# Tuning an antibody Fv against KhpA

The target is KhpA, an RNA-binding protein, and the sequence used here may represent just one domain of it.

Target sequence: MSRYFDTVNFLVENLVEDKSSFHLESNEKGKSIFIKIIVDETNMGKLIGKNGRIITSIRTLISSIAKKENKIVKIEIKKAG

The site spans a helical stretch, neighbouring strands and loops, and the C-terminal tail. The binder is an antibody Fv.

Starting design: VH: EVQLQQSGAELVKPGASVKLSCTASGFTFTKIIMHWVKQRPEKGLEWIGRIVVRSGNTKYDPKFQDKATITADTSSNTAYLQLSSLTSEDTAVYYCAGRALFERAYWGQGTTLTVSS VL: DIQMTQSPASLSASVGETVTITCRASGNIFEVLAWYQQKQGKSPQLLVYNADELADGVPSRFSGSGSGTQYSLKINSLQPEDFGSYYCQHDLDTPYTFGGGTKLEIK

Folding the sequences together gives this model.
Amino acid sequence: MSRYFDTVNFLVENLVEDKSSFHLESNEKGKSIFIKIIVDETNMGKLIGKNGRIITSIRTLISSIAKKENKIVKIEIKKAG
Amino acid sequence: EVQLQQSGAELVKPGASVKLSCTASGFTFTKIIMHWVKQRPEKGLEWIGRIVVRSGNTKYDPKFQDKATITADTSSNTAYLQLSSLTSEDTAVYYCAGRALFERAYWGQGTTLTVSS
Amino acid sequence: DIQMTQSPASLSASVGETVTITCRASGNIFEVLAWYQQKQGKSPQLLVYNADELADGVPSRFSGSGSGTQYSLKINSLQPEDFGSYYCQHDLDTPYTFGGGTKLEIK
Repeated sequence: MSRYFDTVNFLVENLVEDKSSFHLESNEKGKSIFIKIIVDETNMGKLIGKNGRIITSIRTLISSIAKKENKIVKIEIKKAG
Repeated sequence: EVQLQQSGAELVKPGASVKLSCTASGFTFTKIIMHWVKQRPEKGLEWIGRIVVRSGNTKYDPKFQDKATITADTSSNTAYLQLSSLTSEDTAVYYCAGRALFERAYWGQGTTLTVSS
Repeated sequence: DIQMTQSPASLSASVGETVTITCRASGNIFEVLAWYQQKQGKSPQLLVYNADELADGVPSRFSGSGSGTQYSLKINSLQPEDFGSYYCQHDLDTPYTFGGGTKLEIK
């Protein structure tokens, strides 16, 4: 598990109501790391946040860490099913 | 086999209340989020609200806040939609739709409610 | 609360044609959008979720697209079984409002 995956997982599990209500998938190609957060409908709005503020904050934090390591991390949030 | 089975058609008078049911089989009912949807021919589909079965937490469209009450009974695997102070505007088909996380969504067959003097 | 504006309200097309139905959201819904098909006398059926992901069993002639506030459902090579009504719905946060619907009639 990448440190980026572990960090995103920690943030999401502390933002959602129930740890069983989300799932992360990760893929790495070269210096690009793709993280997909799959959540149920009750958590979609929480993770996006009003006007996207929560997801933007998560992306900003992860991008800052990734830049120091010459990595690019892309984060998507998708609704389950 | 996963199935949502709704109660039969209702004919009721204005001013009354009605309680429609939606029984789930083939799910773990406590993992379901159950939605209710209203359909009148010329108004299309309208989302009424939903219940998270495991917690009992409900959310409604403001248009239905004073009209609808959604409940669930885990002992019978049944969700309910109660409609109060019925008027002709409540004449419609009502659907339940539900899913558990990581499973496909399922729709009930619909219940026709007719409010007539 | 987010409102969905769907167009056109009705559409006539011949078998084999390609049609496009659109939905506009009153605010950003971050691609959290579903499309439903409802055939006469039947319950709605999910076609697309997350704006562009086909539900299981949906033919590949259906495709969804869009981002932000603008979304589309495209049906390539229209078949007789495709007639009926189509609805978009955002799933971002409650209330999960539907578009007004599009009735697709085969000429």

Numbering runs sequentially along each chain rather than following an antibody scheme. Binder residues are labelled heavy-chain or light-chain, and unlabelled residues are the target's. All structures and binding outcomes here are computed, and none has been measured. Each round modifies the running best, initially the starting design, and is compared with it.

## Round 1: heavy-chain L to Y at position 101; light-chain N to Q at position 50 and Y to N at position 96

Heavy-chain L101 rests against S21 and D40. Light-chain N50 lies along K78 and K79, hydrogen-bonding to the K79 backbone, while light-chain Y96 bonds to the E41 backbone.

The modelled interface deteriorates sharply, so the starting design stays. No reliable pose emerges. Lengthening one hydrogen-bonding side chain and shortening another could break both bonds, though the bulkier tyrosine may also be responsible.

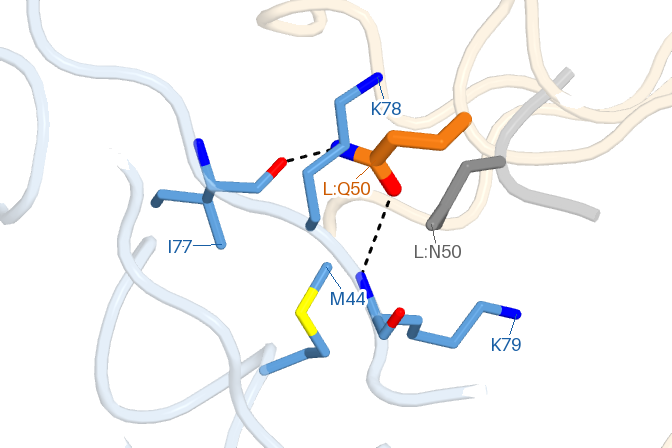
Light-chain N to Q at position 50 beside M44, I77, K78 and K79, with the old side chain gray, the new one orange and target residues blue. The close-ups each come from a single predicted structure, whose polar contacts are dashed; a bond that most other predictions lack is treated as absent in the text.

## Round 2: light-chain Y to L at position 49 and E to D at position 53

Light-chain Y49, a framework residue, sits against G81. Light-chain E53 only grazes K78.

This pair is predicted to strengthen binding and becomes the running best. The leucine contacts K79 as well as G81, while the aspartate still just brushes K78. Elsewhere, light-chain D52 gains a salt bridge to K78 and heavy-chain I33 reaches D40. Smaller side chains may let the target's tail settle closer, but neither change is tested alone.

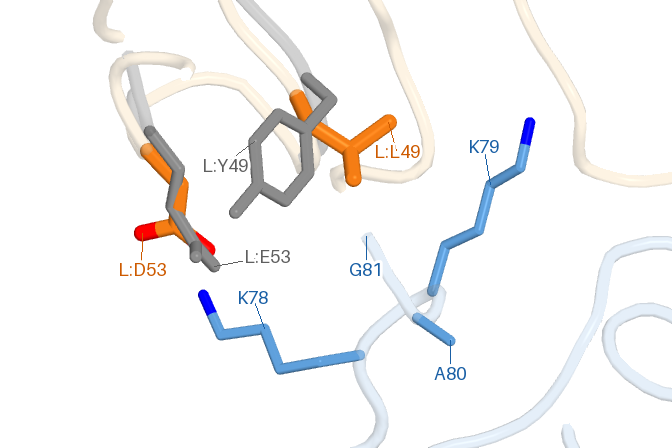
Light-chain Y to L at position 49 and E to D at position 53, with K78, K79, A80 and G81.

## Round 3: heavy-chain F to L at position 102; light-chain D to G at position 52

Heavy-chain F102 lies on the strand residues H23 and I38. Light-chain D52 pairs with K78.

Predicted binding is about the same, and neither change is kept. The leucine shifts to S21, F22, V39, D40 and A80. The glycine loses the salt bridge, and some packing around D40 and E41 disappears too. The leucine's new contacts may offset those losses.

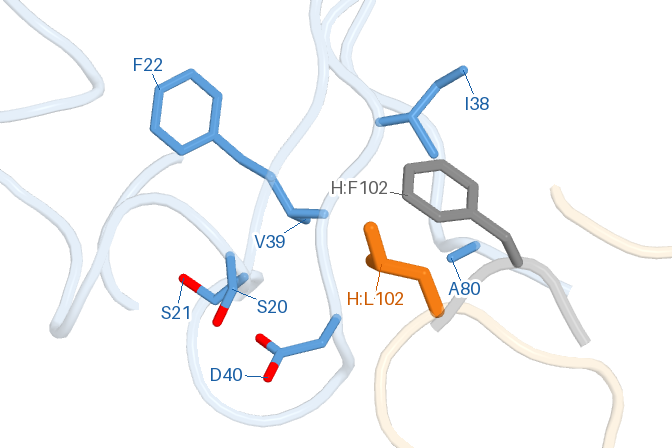
Heavy-chain F to L at position 102 among S20, S21, F22, I38, V39, D40 and A80.

## Round 4: heavy-chain I to W at position 33; light-chain D to N at position 52

Heavy-chain I33 fits against D40, E41 and T42, and light-chain D52 supplies the bridge to K78.

The changes are predicted to weaken binding greatly and are dropped. The complex cannot be modelled with confidence. Since round 3 tolerates losing that bridge, crowding by tryptophan at the start of the target's helix is the likelier cause.

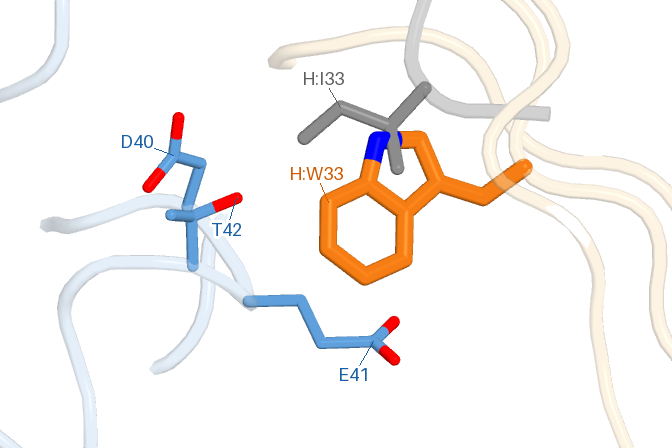
Heavy-chain I to W at position 33 next to D40, E41 and T42.

## Round 5: heavy-chain R to I at position 99; light-chain L to P at position 49 and D to G at position 91

Heavy-chain R99 hydrogen-bonds to the A80 backbone but sits near the similarly charged K79. Light-chain L49 contacts K79 and G81, and light-chain D91 forms a salt bridge with K79.

The modelled interface deteriorates badly, leaving the running best unchanged. There is no trustworthy pose. All three changes disturb the grip on the tail: isoleucine cannot make the side-chain hydrogen bond, glycine has no charge, and proline may distort the framework.

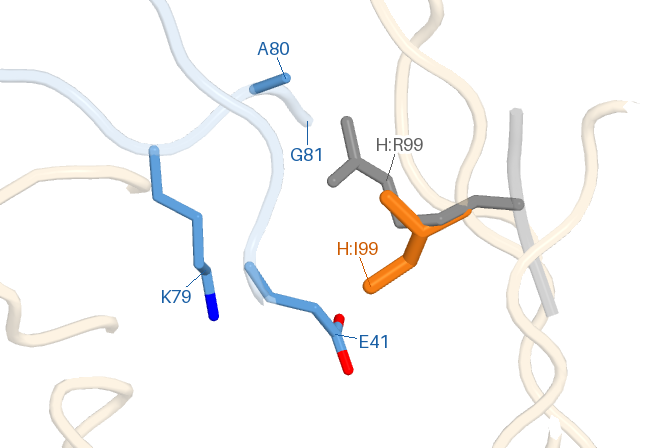
Heavy-chain R to I at position 99 with E41, K79, A80 and G81.

## Round 6: heavy-chain R to I at position 99; light-chain F to W at position 30 and N to Y at position 50

Heavy-chain R99 and light-chain N50 hold the tail's backbone at A80 and K79, respectively. Light-chain F30 covers I48, N51 and G52.

A large loss of binding is predicted, and the set is discarded. With the pose uncertain, one can only infer that the larger rings fit poorly or that losing both backbone bonds frees the tail.

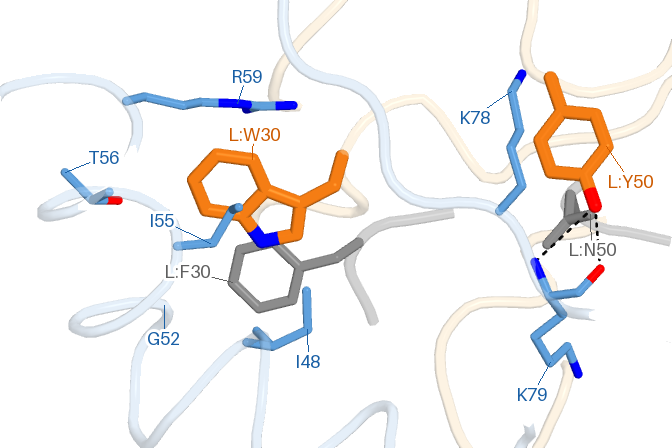
Light-chain F to W at position 30 and N to Y at position 50, with I48, G52, I55, T56, R59, K78 and K79.

## Round 7: heavy-chain I to K at position 33 and H to K at position 35; light-chain N to Y at position 50

Heavy-chain I33 and heavy-chain H35 both press on E41, the histidine adding a hydrogen bond. Light-chain N50 contacts K78 and K79.

The modelled interface deteriorates severely, and nothing carries forward. No dependable pose results. Lysines might seem natural partners for E41, but partly burying two adjacent positive charges is costly. The tyrosine, shared with round 6, is also a suspect.

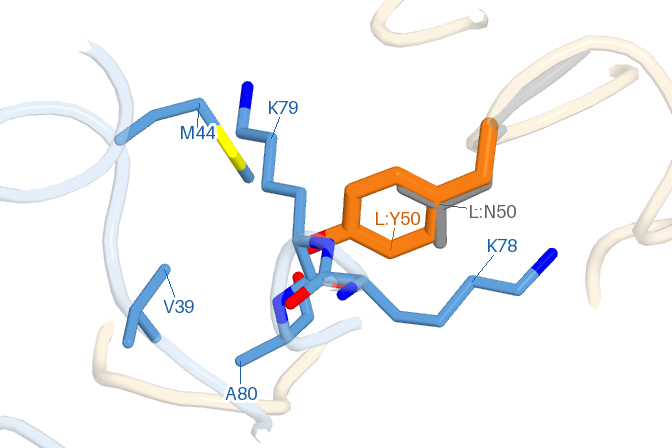
Light-chain N to Y at position 50, laid onto the earlier design's pose, with V39, M44, K78, K79 and A80.

## Round 8: heavy-chain L to I at position 101 and R to Q at position 104

Heavy-chain L101 nestles against S21, D40 and A80, whereas heavy-chain R104 hardly reaches G81.

This pair is predicted to weaken binding substantially and is set aside. Its placement on the target is unresolved. Isoleucine branches closer to the backbone than leucine, which could upset the fit of CDR-H3, though the lost arginine may matter too.

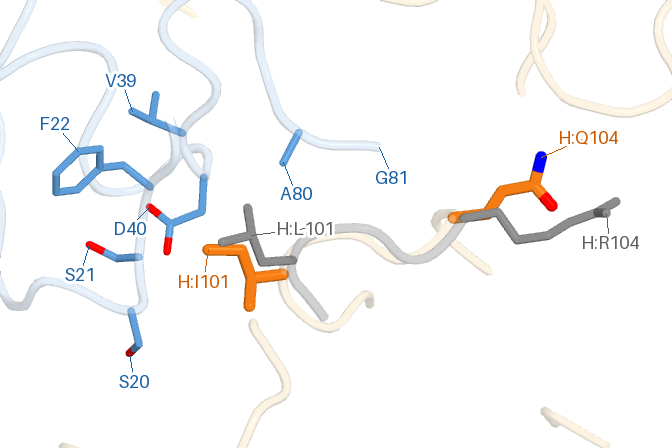
Heavy-chain L to I at position 101 and R to Q at position 104, with S20, S21, F22, V39, D40, A80 and G81.

## Round 9: light-chain V to L at position 32 and D to E at position 53

Light-chain V32 makes a hydrophobic contact with M44. Light-chain D53 skims K78.

Predicted binding falls steeply, so the running best stands. The model finds no convincing pose. Glutamate was already accommodated in the starting design, which suggests that leucine may be too large for the space beside M44.

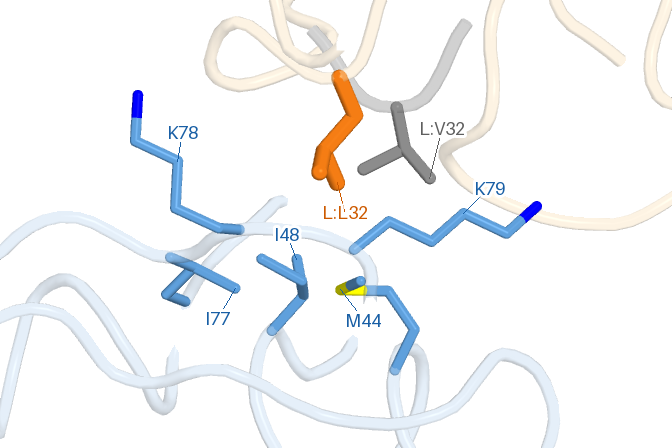
Light-chain V to L at position 32 near M44, I48, I77, K78 and K79.

## Round 10: heavy-chain R to V at position 99; light-chain L to Y at position 92

Heavy-chain R99 bonds to A80 close to K79. Light-chain L92 rests on I48 and shares a backbone-to-backbone hydrogen bond with G45.

The modelled interface holds roughly level, and the pair is not adopted. Valine gives up both the A80 bond and the charge repulsion, merely brushing E41. Tyrosine keeps the leucine's interactions, packs against G45 and bonds to the G49 backbone. Gains and losses may cancel, but the A80 bond appears dispensable in this combination.

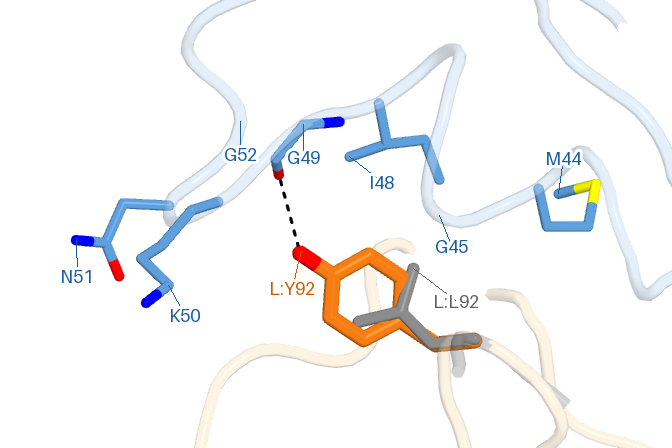
Light-chain L to Y at position 92 alongside M44, G45, I48, G49, K50, N51 and G52.

## Round 11: light-chain N to K at position 50 and D to N at position 52

Light-chain N50 lies against K78 and bonds to the K79 backbone. Light-chain D52 balances the charge of K78.

These changes are predicted to weaken binding drastically and are rejected. No pose is credible. Adding a positive charge and removing a negative one beside two target lysines plausibly creates repulsion, and lysine is also much longer than asparagine.

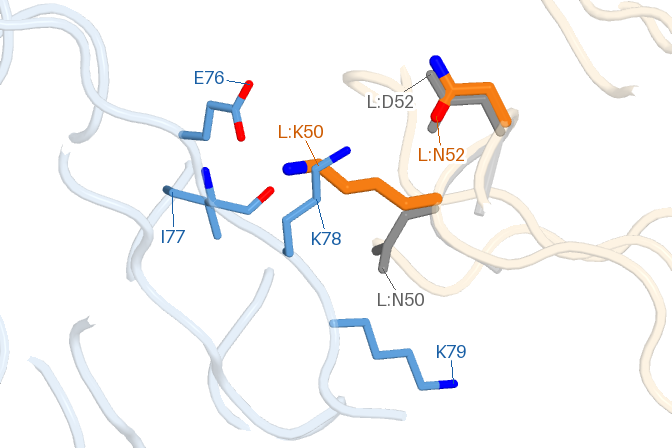
Light-chain N to K at position 50 and D to N at position 52, laid onto the earlier design's pose, with E76, I77, K78 and K79.

## Round 12: heavy-chain L to Y at position 101; light-chain F to Q at position 30 and L to K at position 92

Heavy-chain L101 touches S21, D40 and A80. Light-chain F30 and light-chain L92 both cover I48.

The modelled interface deteriorates heavily, and the running best remains. The binding arrangement is uncertain. Polar replacements probably strip I48 of its hydrophobic cover, while the tyrosine may fit poorly, as suspected in round 1.

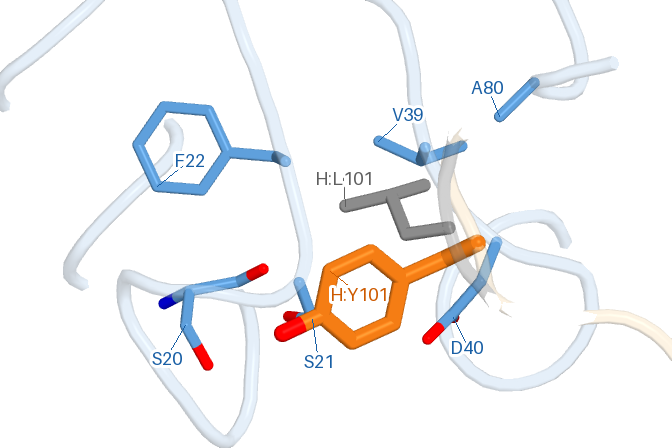
Heavy-chain L to Y at position 101, laid onto the earlier design's pose, with S20, S21, F22, V39, D40 and A80.

## Round 13: heavy-chain S to N at position 55 and R to K at position 99

Heavy-chain S55 has no lasting target contact. Heavy-chain R99 makes its A80 bond at the price of approaching K79.

The modelled interface improves, and both changes enter the running best. Asparagine stays clear of the target. Lysine retains the A80 bond and, although still positive, no longer sits close to K79. That relief is a plausible explanation, but the pairing prevents firm credit.

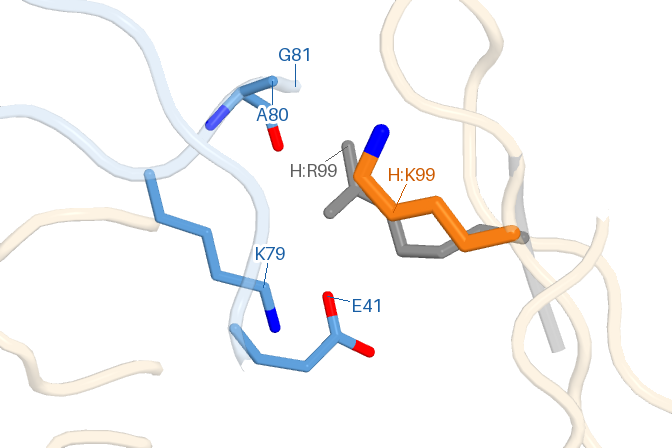
Heavy-chain R to K at position 99 with E41, K79, A80 and G81.

## Round 14: heavy-chain K to S at position 99; light-chain F to L at position 30 and L to V at position 92

Heavy-chain K99 reaches the A80 backbone. Light-chain F30 spreads over I48, N51 and G52, while light-chain L92 meets G45 and I48.

Much weaker binding is predicted, so the changes are abandoned. A reliable pose is lacking. Every replacement is smaller, which may leave gaps around I48 and put A80 out of reach.

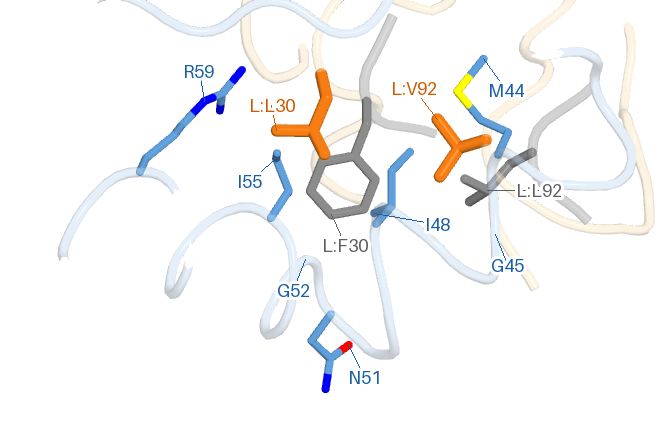
Light-chain F to L at position 30 and L to V at position 92, with M44, G45, I48, N51, G52, I55 and R59.

## Round 15: heavy-chain T to I at position 28; light-chain E to K at position 31 and D to F at position 56

None of the three original residues consistently touches the target.

The trio is predicted to strengthen binding and becomes the running best. Only the phenylalanine reaches the target, grazing G81. Heavy-chain L101 trades A80 for I38, and light-chain D52 loses its K78 bridge. These contacts do not clearly explain the gain.

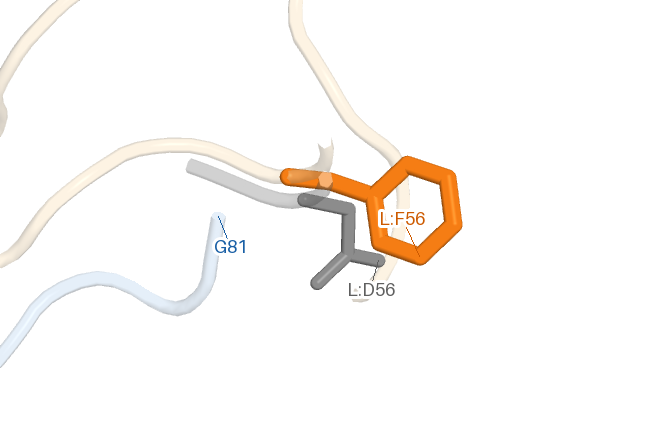
Light-chain D to F at position 56 near G81.

## Round 16: heavy-chain A to P at position 105; light-chain D to E at position 52 and D to E at position 93

Heavy-chain A105 makes no regular target contact. Light-chain D52 and light-chain D93 lightly brush K78 and G45, respectively.

The modelled interface improves, and all three changes are kept. None of the new residues holds a target contact, so any effect is probably indirect. Proline might stiffen CDR-H3, but that is conjecture.

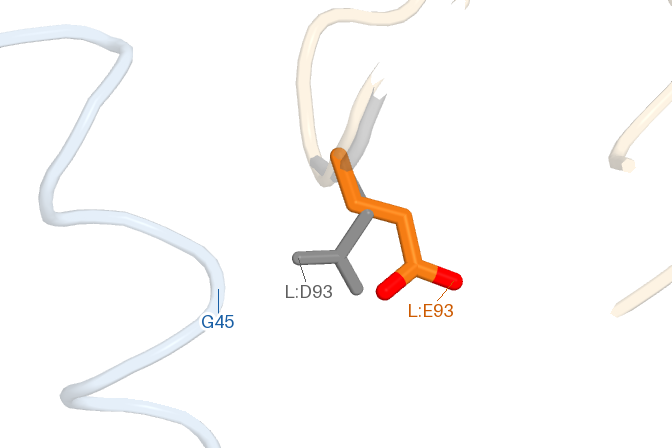
Light-chain D to E at position 93 near G45.

## The resulting design

The overall best combines rounds 2, 13, 15 and 16. Its interface is modelled confidently, and it is predicted to bind far better than the start.

Final design: VH: EVQLQQSGAELVKPGASVKLSCTASGFIFTKIIMHWVKQRPEKGLEWIGRIVVRNGNTKYDPKFQDKATITADTSSNTAYLQLSSLTSEDTAVYYCAGKALFERPYWGQGTTLTVSS VL: DIQMTQSPASLSASVGETVTITCRASGNIFKVLAWYQQKQGKSPQLLVLNAEDLAFGVPSRFSGSGSGTQYSLKINSLQPEDFGSYYCQHDLETPYTFGGGTKLEIK

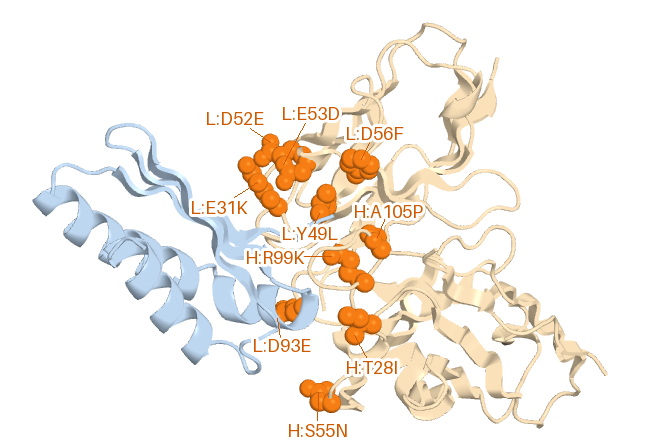
The whole final complex, with the target pale blue, the binder pale orange and side chains that differ from the start as orange spheres.

## What KhpA wants from a binder

Along the tail, the predictions favor acidic partners for the lysines: light-chain D91 for K79 and, in the final model, light-chain D53 for K78. Light-chain N50 and heavy-chain K99 hydrogen-bond to the tail's backbone, while light-chain L49 and heavy-chain R104 pack against it.

On the helix, they favor well-fitted hydrophobic side chains: light-chain V32 at M44, and light-chain F30 and light-chain L92 at I48, with tyrosine tolerated at the latter position in one pairing. E41 is held by packing from heavy-chain I33 and hydrogen bonds from heavy-chain H35 and light-chain Y96. Heavy-chain L101 and heavy-chain F102 cover the strands around I38, and heavy-chain R54 pairs with D18.

The predictions argue against extra bulk at heavy-chain position 33 and light-chain positions 32 and 50, positive charge crowding K78 and K79, and replacing heavy-chain L101 or light-chain F30. Because changes always come in groups, these warnings are patterns rather than isolated effects. The predicted gains come from modest substitutions by the tail and changes at the periphery, with the central contacts preserved.